The binder covers a largely helical surface of a DUF6291 domain-containing protein from Eubacteriales, where nonpolar side chains lie among threonines and a few charged residues. The binder itself is a 69-residue miniprotein that presents two helices and a strand to this surface. All structures and outcomes described here are computed predictions, and none has been confirmed by experiment.

Target sequence: MAKKKRATWWKMLYFQRATIESISNEDAGSGLKAAFRYFDGEEITPDDLTPQAFTAFCVMKPYIDESMRNYEDAVKNGRNGAAKRWE

Starting binder sequence: SPFYEKIKRRAAAGDPVAQILLIYLDAVRENPSQGVRPTLFIDDDGDIVVEVKRPGKPVEIHRQPVPNQ

Modelled complex:
């Protein structure tokens, strides 16, 4: 199935360090993998993860959403040129 | 958002982890130019902690034990 073009990156902010460093490597890894699954379009639910891994996902999700929204806005406006805006 | 609606339903049903994480998520959705910056971490006792600092106000602290380690 052909995939719609989408953002290829999301921003992480330094304040998220407090969340990530407060949990185990395993929970941080599970949370990060959930962030990638979410970025790929999968639904993430509380039952998918330990509470700690889910907390890590929740600290990342708003900024994944923002990054995806900014990409979509740039694409919409980029018929007048994000990559091509001055052409 | 299906994710946000699912969290809201679980919080309304009394899930305390969903409730505190919703406080964090709602605070993040406030306009950042208003100086609102929540933090989210798990403390040494294993509790989820959300701190919300608003300009000119004392920090709000919300704390929730994680059930069933």
């Amino acid at each position: 199935m052909a995939k719609k073009k989408r953002a290829t990156w999301w921003k992480m902010l330094y304040f998220q360090r407090a969340t990530i460093e407060s949990i185990s490597n395993e929970d941080a890894g599970s949370g990060l993998k959930a962030a990638f699954r979410y970025f790929d379009g999968e639904e993430i639910t509380p039952d998918d993860l330990t509470p700690q891994a889910f907390t890590a996902f929740c600290v990342m999700k708003p900024y994944i959403d923002e990054s995806m929204r900014n990409y979509e806005d740039a694409v919409k406006n980029g018929r007048n040129g994000a990559a091509k805006r001055w052409e | 958002s299906p994710f946000y609606e699912k969290i809201k339903r679980r919080a309304a049903a009394g899930d305390p982890v969903a409730q505190i994480l919703l406080i964090y998520l709602d605070a993040v959705r406030e306009n950042p130019s208003q100086g609102v910056r929540p933090t989210l971490f798990i403390d040494d006792d294993g509790d989820i902690v959300v701190e919300v600092k608003r300009p000119g106000k004392p920090v709000e602290i919300h704390r929730q034990p994680v059930p069933n380690q």

## Round 1: positions 21, 37 and 41

Substituting L to M at position 21, R to L at position 37 and F to L at position 41 leaves predicted affinity about the same. On the binder's second helix, M21 meets target F54, T55 and C58 as leucine does. On its first strand, L37 and L41 retain the contacts with target F15 and A18, respectively. The starting design remains the baseline, the best design so far, on which each round builds.

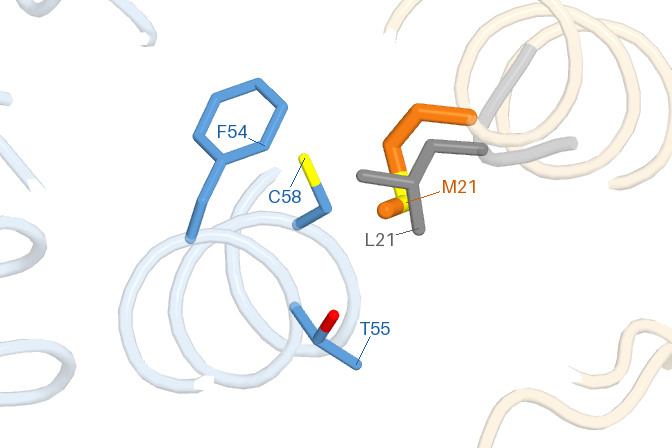
L to M at position 21, with the old side chain gray, the new one orange and target F54, T55 and C58 blue. Throughout, dashed lines are the polar contacts of just the one model drawn; the discussion ignores those that don't recur across predictions.

## Round 2: position 21

With L to N at position 21, predicted affinity rises. Asparagine keeps leucine's three target neighbours and adds a hydrogen bond to T55, although binder I42 loses contact with target Q52. Pairing an amide with the threonine hydroxyl, which neither leucine nor methionine can offer, plausibly explains the gain. N21 enters the baseline.

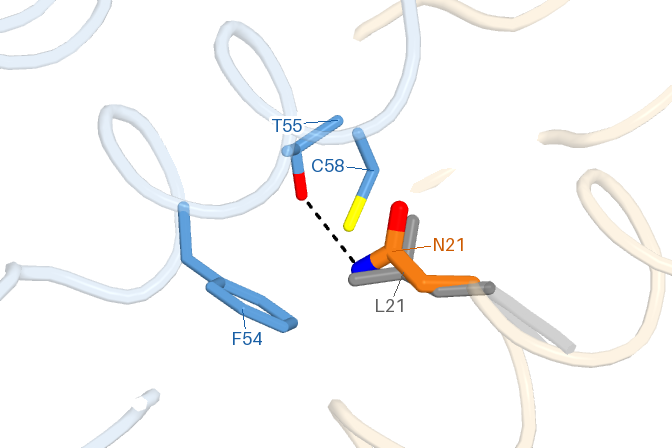
L to N at position 21, beside target F54, T55 and C58.

## Round 3: position 28

Predicted affinity holds steady after V to Y at position 28, in the second helix. Valine touches only target P62, whereas tyrosine also reaches Y63 and hydrogen-bonds to E66. Binder Y24 gains a hydrogen bond to the backbone of target V59, while binder L25 loses target C58. The added contacts bring no evident benefit, and V28 stays.

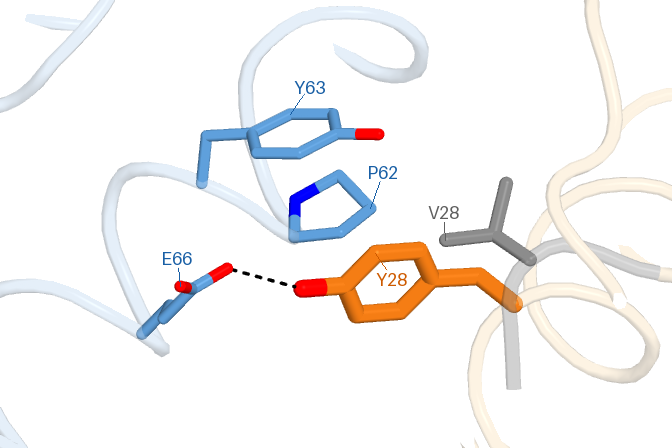
V to Y at position 28, with target P62, Y63 and E66.

## Round 4: position 40

The substitution L to Q at position 40, in the first strand, makes little difference to predicted affinity. Glutamine still lies against target T55 and V59, and its backbone keeps one hydrogen bond to target T19 and adds another. Its methylene groups may stand in for leucine's nonpolar surface. The baseline keeps L40.

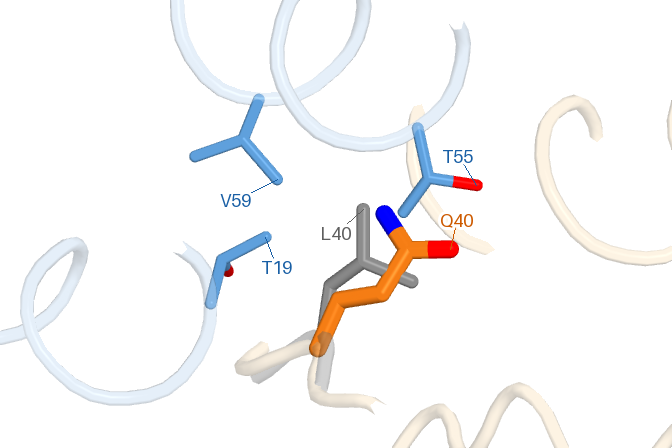
L to Q at position 40, near target T19, T55 and V59.

## Round 5: position 25

Changing L to F at position 25 gives similar predicted affinity. The ring rests on target C58 and P62, just as leucine does. Along the same binder helix, V17 and Y24 gain contacts while N21 loses packing against target F54 and T55, so the effects may cancel. The substitution is set aside.

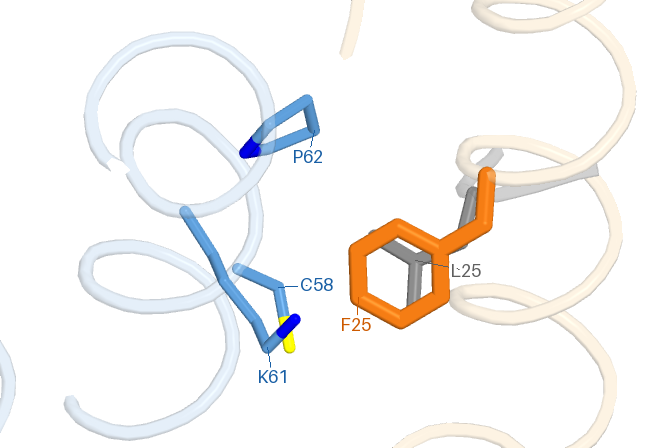
L to F at position 25, with target C58, K61 and P62.

## Round 6: position 10

Predicted affinity is higher with R to Y at position 10, in the first helix. Arginine touches target P46 and forms a salt bridge with D47; tyrosine lies against both and hydrogen-bonds to D47. Binder F3 also picks up target I44. The ring may cover this patch better while still giving the aspartate a polar partner. Y10 is carried forward.

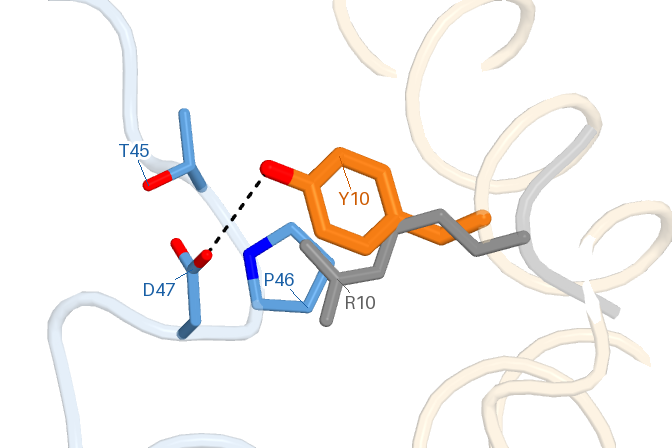
R to Y at position 10, beside target T45, P46 and D47.

## Round 7: position 42

After I to Y at position 42, in the first strand, predicted affinity is essentially unchanged. Tyrosine preserves the backbone hydrogen bond to target S22 and the contact with I23, reaches Q52 and hydrogen-bonds to T55. Contacts lost by binder F3, N21 and V66 may offset these additions. I42 is retained.

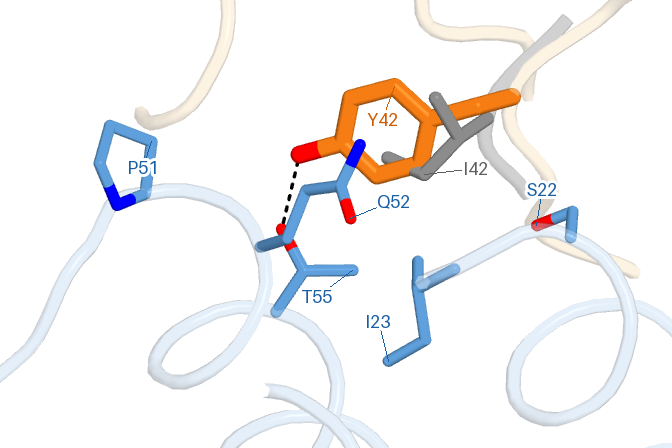
I to Y at position 42, among target S22, I23, Q52 and T55.

## Round 8: position 38

Substituting P to Y at position 38 raises predicted affinity. Proline has no stable target contact from this first-strand site, but tyrosine settles against target F15. Binder Y24 also gains target F15 and C58 and a hydrogen bond to the V59 backbone. That bond appears without benefit in round 3, so aromatic packing around F15 is the likelier cause. Y38 joins the baseline.

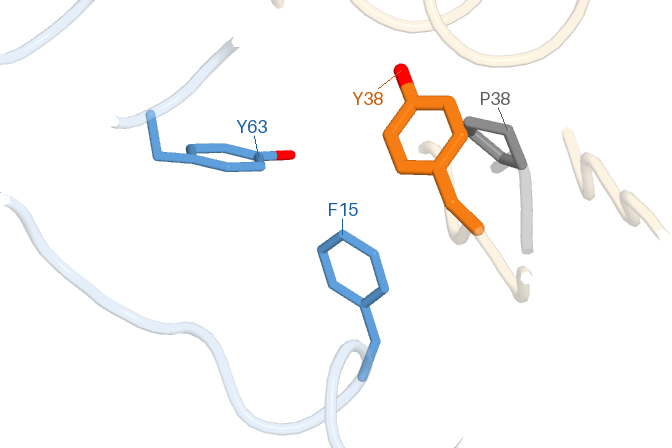
P to Y at position 38, with target F15 and Y63.

## Round 9: position 48

With I to Q at position 48, in the second strand, predicted affinity falls sharply. Isoleucine only grazes target P51 and T55, and the variant cannot be placed reliably on the target. Such faint contacts do not explain the loss; perhaps isoleucine supports the binder's own core. I48 stays.

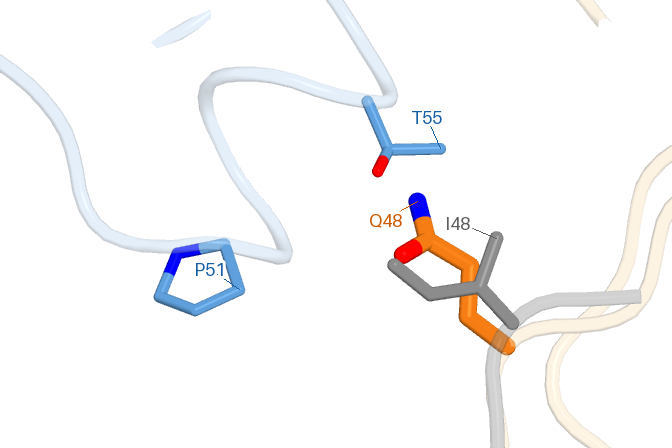
I to Q at position 48, overlaid on the baseline pose near target P51 and T55.

## Round 10: position 6

Predicted affinity is far lower after K to H at position 6, in the first helix. Lysine forms a salt bridge with target E43, hydrogen-bonds to T45 and touches P46. The shorter, mostly neutral histidine may forfeit polar contacts that this baseline needs, but its modelled position is too uncertain to tell. The baseline stands.

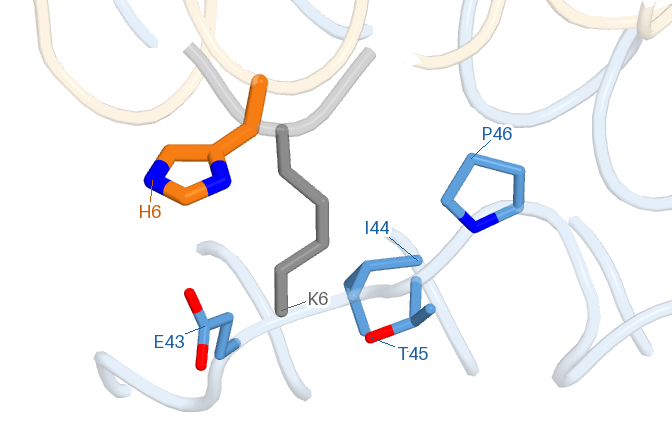
K to H at position 6, laid onto the baseline pose beside target E43, T45 and P46.

## Round 11: position 40

The substitution L to V at position 40 brings a large fall in predicted affinity. Leucine spans target T55 and V59 while its backbone bonds to T19. Valine's shorter reach may be inadequate in this sequence context, although no dependable complex emerges to show it. L40 remains in place.

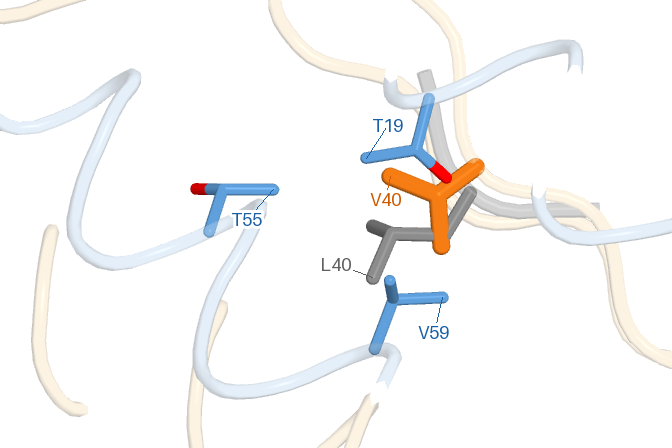
L to V at position 40, superposed on the baseline pose with target T19, T55 and V59.

## Round 12: position 41

Taken alone, F to L at position 41 leaves predicted affinity level. Either side chain contacts target A18, suggesting that this small nonpolar patch does not require an aromatic partner. The baseline keeps F41.

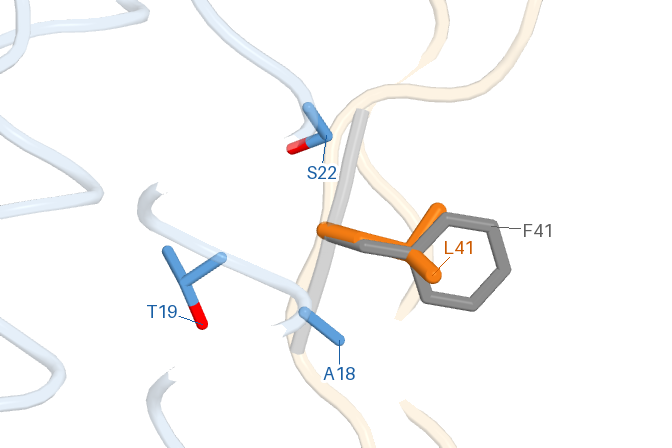
F to L at position 41, near target A18, T19 and S22.

## Round 13: position 40

Predicted affinity falls steeply with L to R at position 40, and the variant has no well-defined binding arrangement. A long, charged side chain is probably hard to accommodate where leucine meets target T55 and V59. Arginine is not adopted.

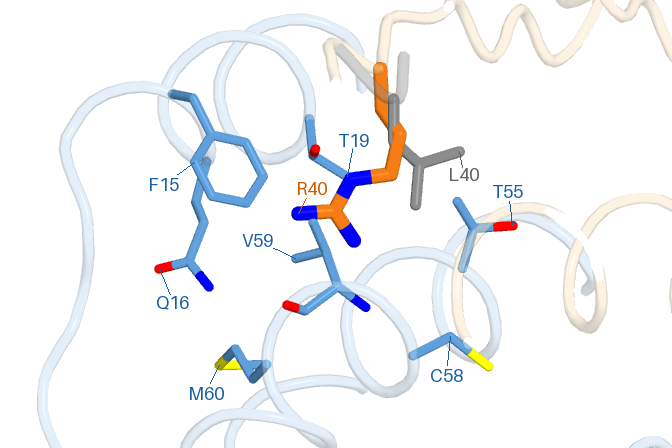
L to R at position 40, overlaid on the baseline pose among target F15, T19, T55 and V59.

## Round 14: positions 6, 28 and 42

Together, K to R at position 6, V to M at position 28 and I to L at position 42 give much lower predicted affinity. In the baseline, K6 pairs with target E43, V28 touches target P62, and I42 meets target I23 and T55. Each substitution is conservative, yet the resulting pose is unreliable, and the loss cannot be assigned to any one of them. None is kept.

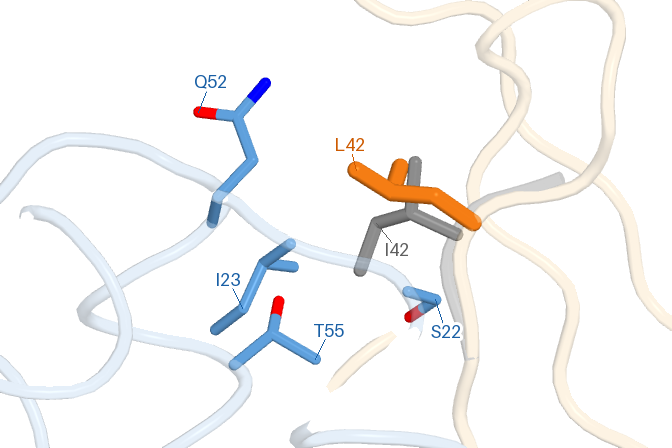
I to L at position 42, laid onto the baseline pose with target S22, I23, Q52 and T55.

## Round 15: position 2

Changing P to H at position 2 has no appreciable effect on predicted affinity. Both residues merely brush target E43 from the start of the first helix, consistent with a peripheral site. P2 is retained.

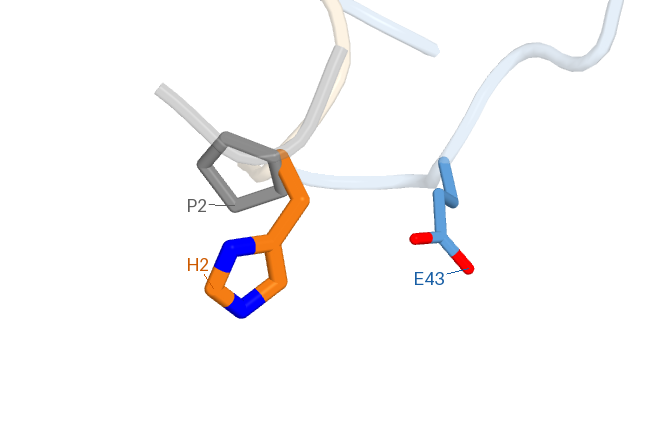
P to H at position 2, beside target E43.

## Round 16: position 40

With L to N at position 40, predicted affinity is much lower. Asparagine keeps target V59 but loses T55 and the backbone-to-backbone bond with T19. Binder Y24 also loses target C58, P62 and its hydrogen bond to V59. This short polar residue seems to unsettle both strand and helix, whereas the longer glutamine is tolerated in an earlier baseline. L40 stays.

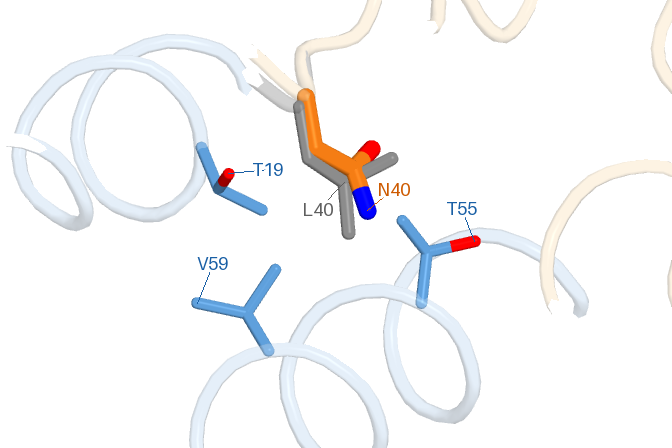
L to N at position 40, with target T19, T55 and V59.

## Round 17: positions 6, 10 and 40

When K to H at position 6, Y to R at position 10 and L to V at position 40 are combined, predicted affinity rises. H6 touches only target P46, giving up E43 and T45, while R10 restores the salt bridge with target D47. V40 retains target V59 and both bonds to T19, but it and binder I42 lose target T55.

These contacts do not explain the gain. H6 and V40 are each strongly unfavourable alone, and R10 reverses an earlier improvement, so the effects appear to depend on one another. All three enter the baseline.

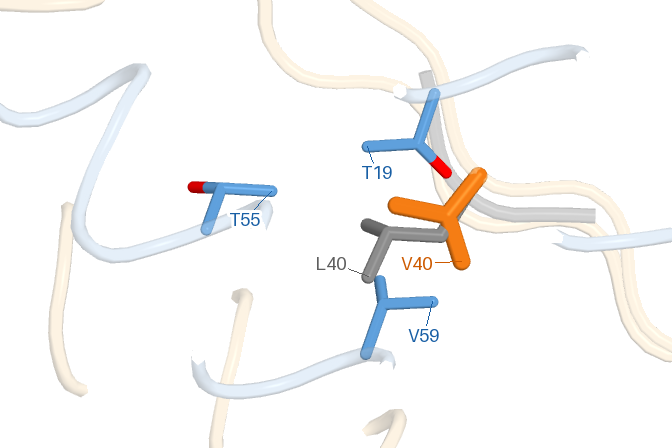
L to V at position 40, beside target T19, T55 and V59.

## Round 18: position 48

Predicted affinity falls with I to M at position 48. Methionine rests against target T55, which isoleucine scarcely reaches, so closer contact does not ensure a benefit. As with glutamine, losing the branched side chain may disturb the binder's internal packing. I48 is kept.

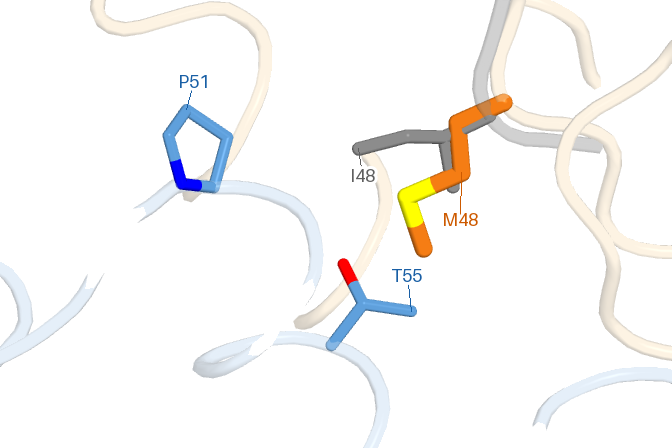
I to M at position 48, near target P51 and T55.

## The resulting design

The best design comes from round 17, with a confidently modelled interface and far higher predicted affinity than the start. It differs by H6, N21, Y38 and V40, position 10 having returned to arginine.

Final binder sequence: SPFYEHIKRRAAAGDPVAQINLIYLDAVRENPSQGVRYTVFIDDDGDIVVEVKRPGKPVEIHRQPVPNQ

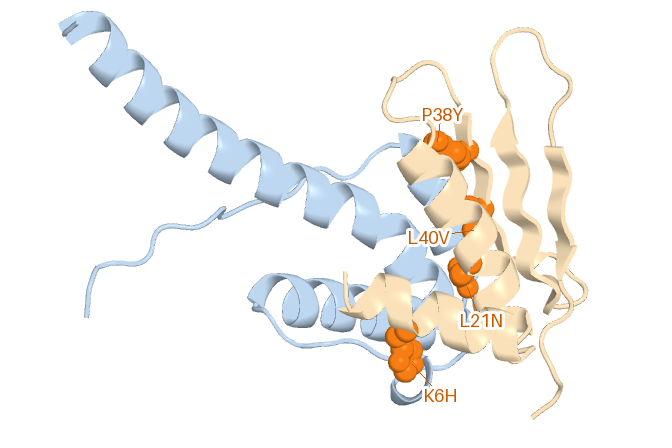
The final complex, with the target pale blue, the binder pale orange and side chains that differ from the start as orange spheres.

The predictions favour a nonpolar interface with selected polar partners. Binder F3 and I7 cover target F54, while binder Y24, L25 and V28 line the patch formed by target C58, V59 and P62. The preferred additions are a small amide at position 21 for target T55 and an aromatic ring at position 38 for target F15. Position 10 suits a side chain that covers target P46 and bonds to D47. The backbone at positions 40 and 42 ties the first strand to target T19 and S22, with branched nonpolar side chains facing target V59 and I23.

The predictions argue against arginine or asparagine at position 40 and against glutamine or methionine in place of I48, and larger rings at positions 25, 28 and 42 offer no advantage. H6 and V40 are favoured together with R10, but neither is favoured as a lone substitution in the Y10 background.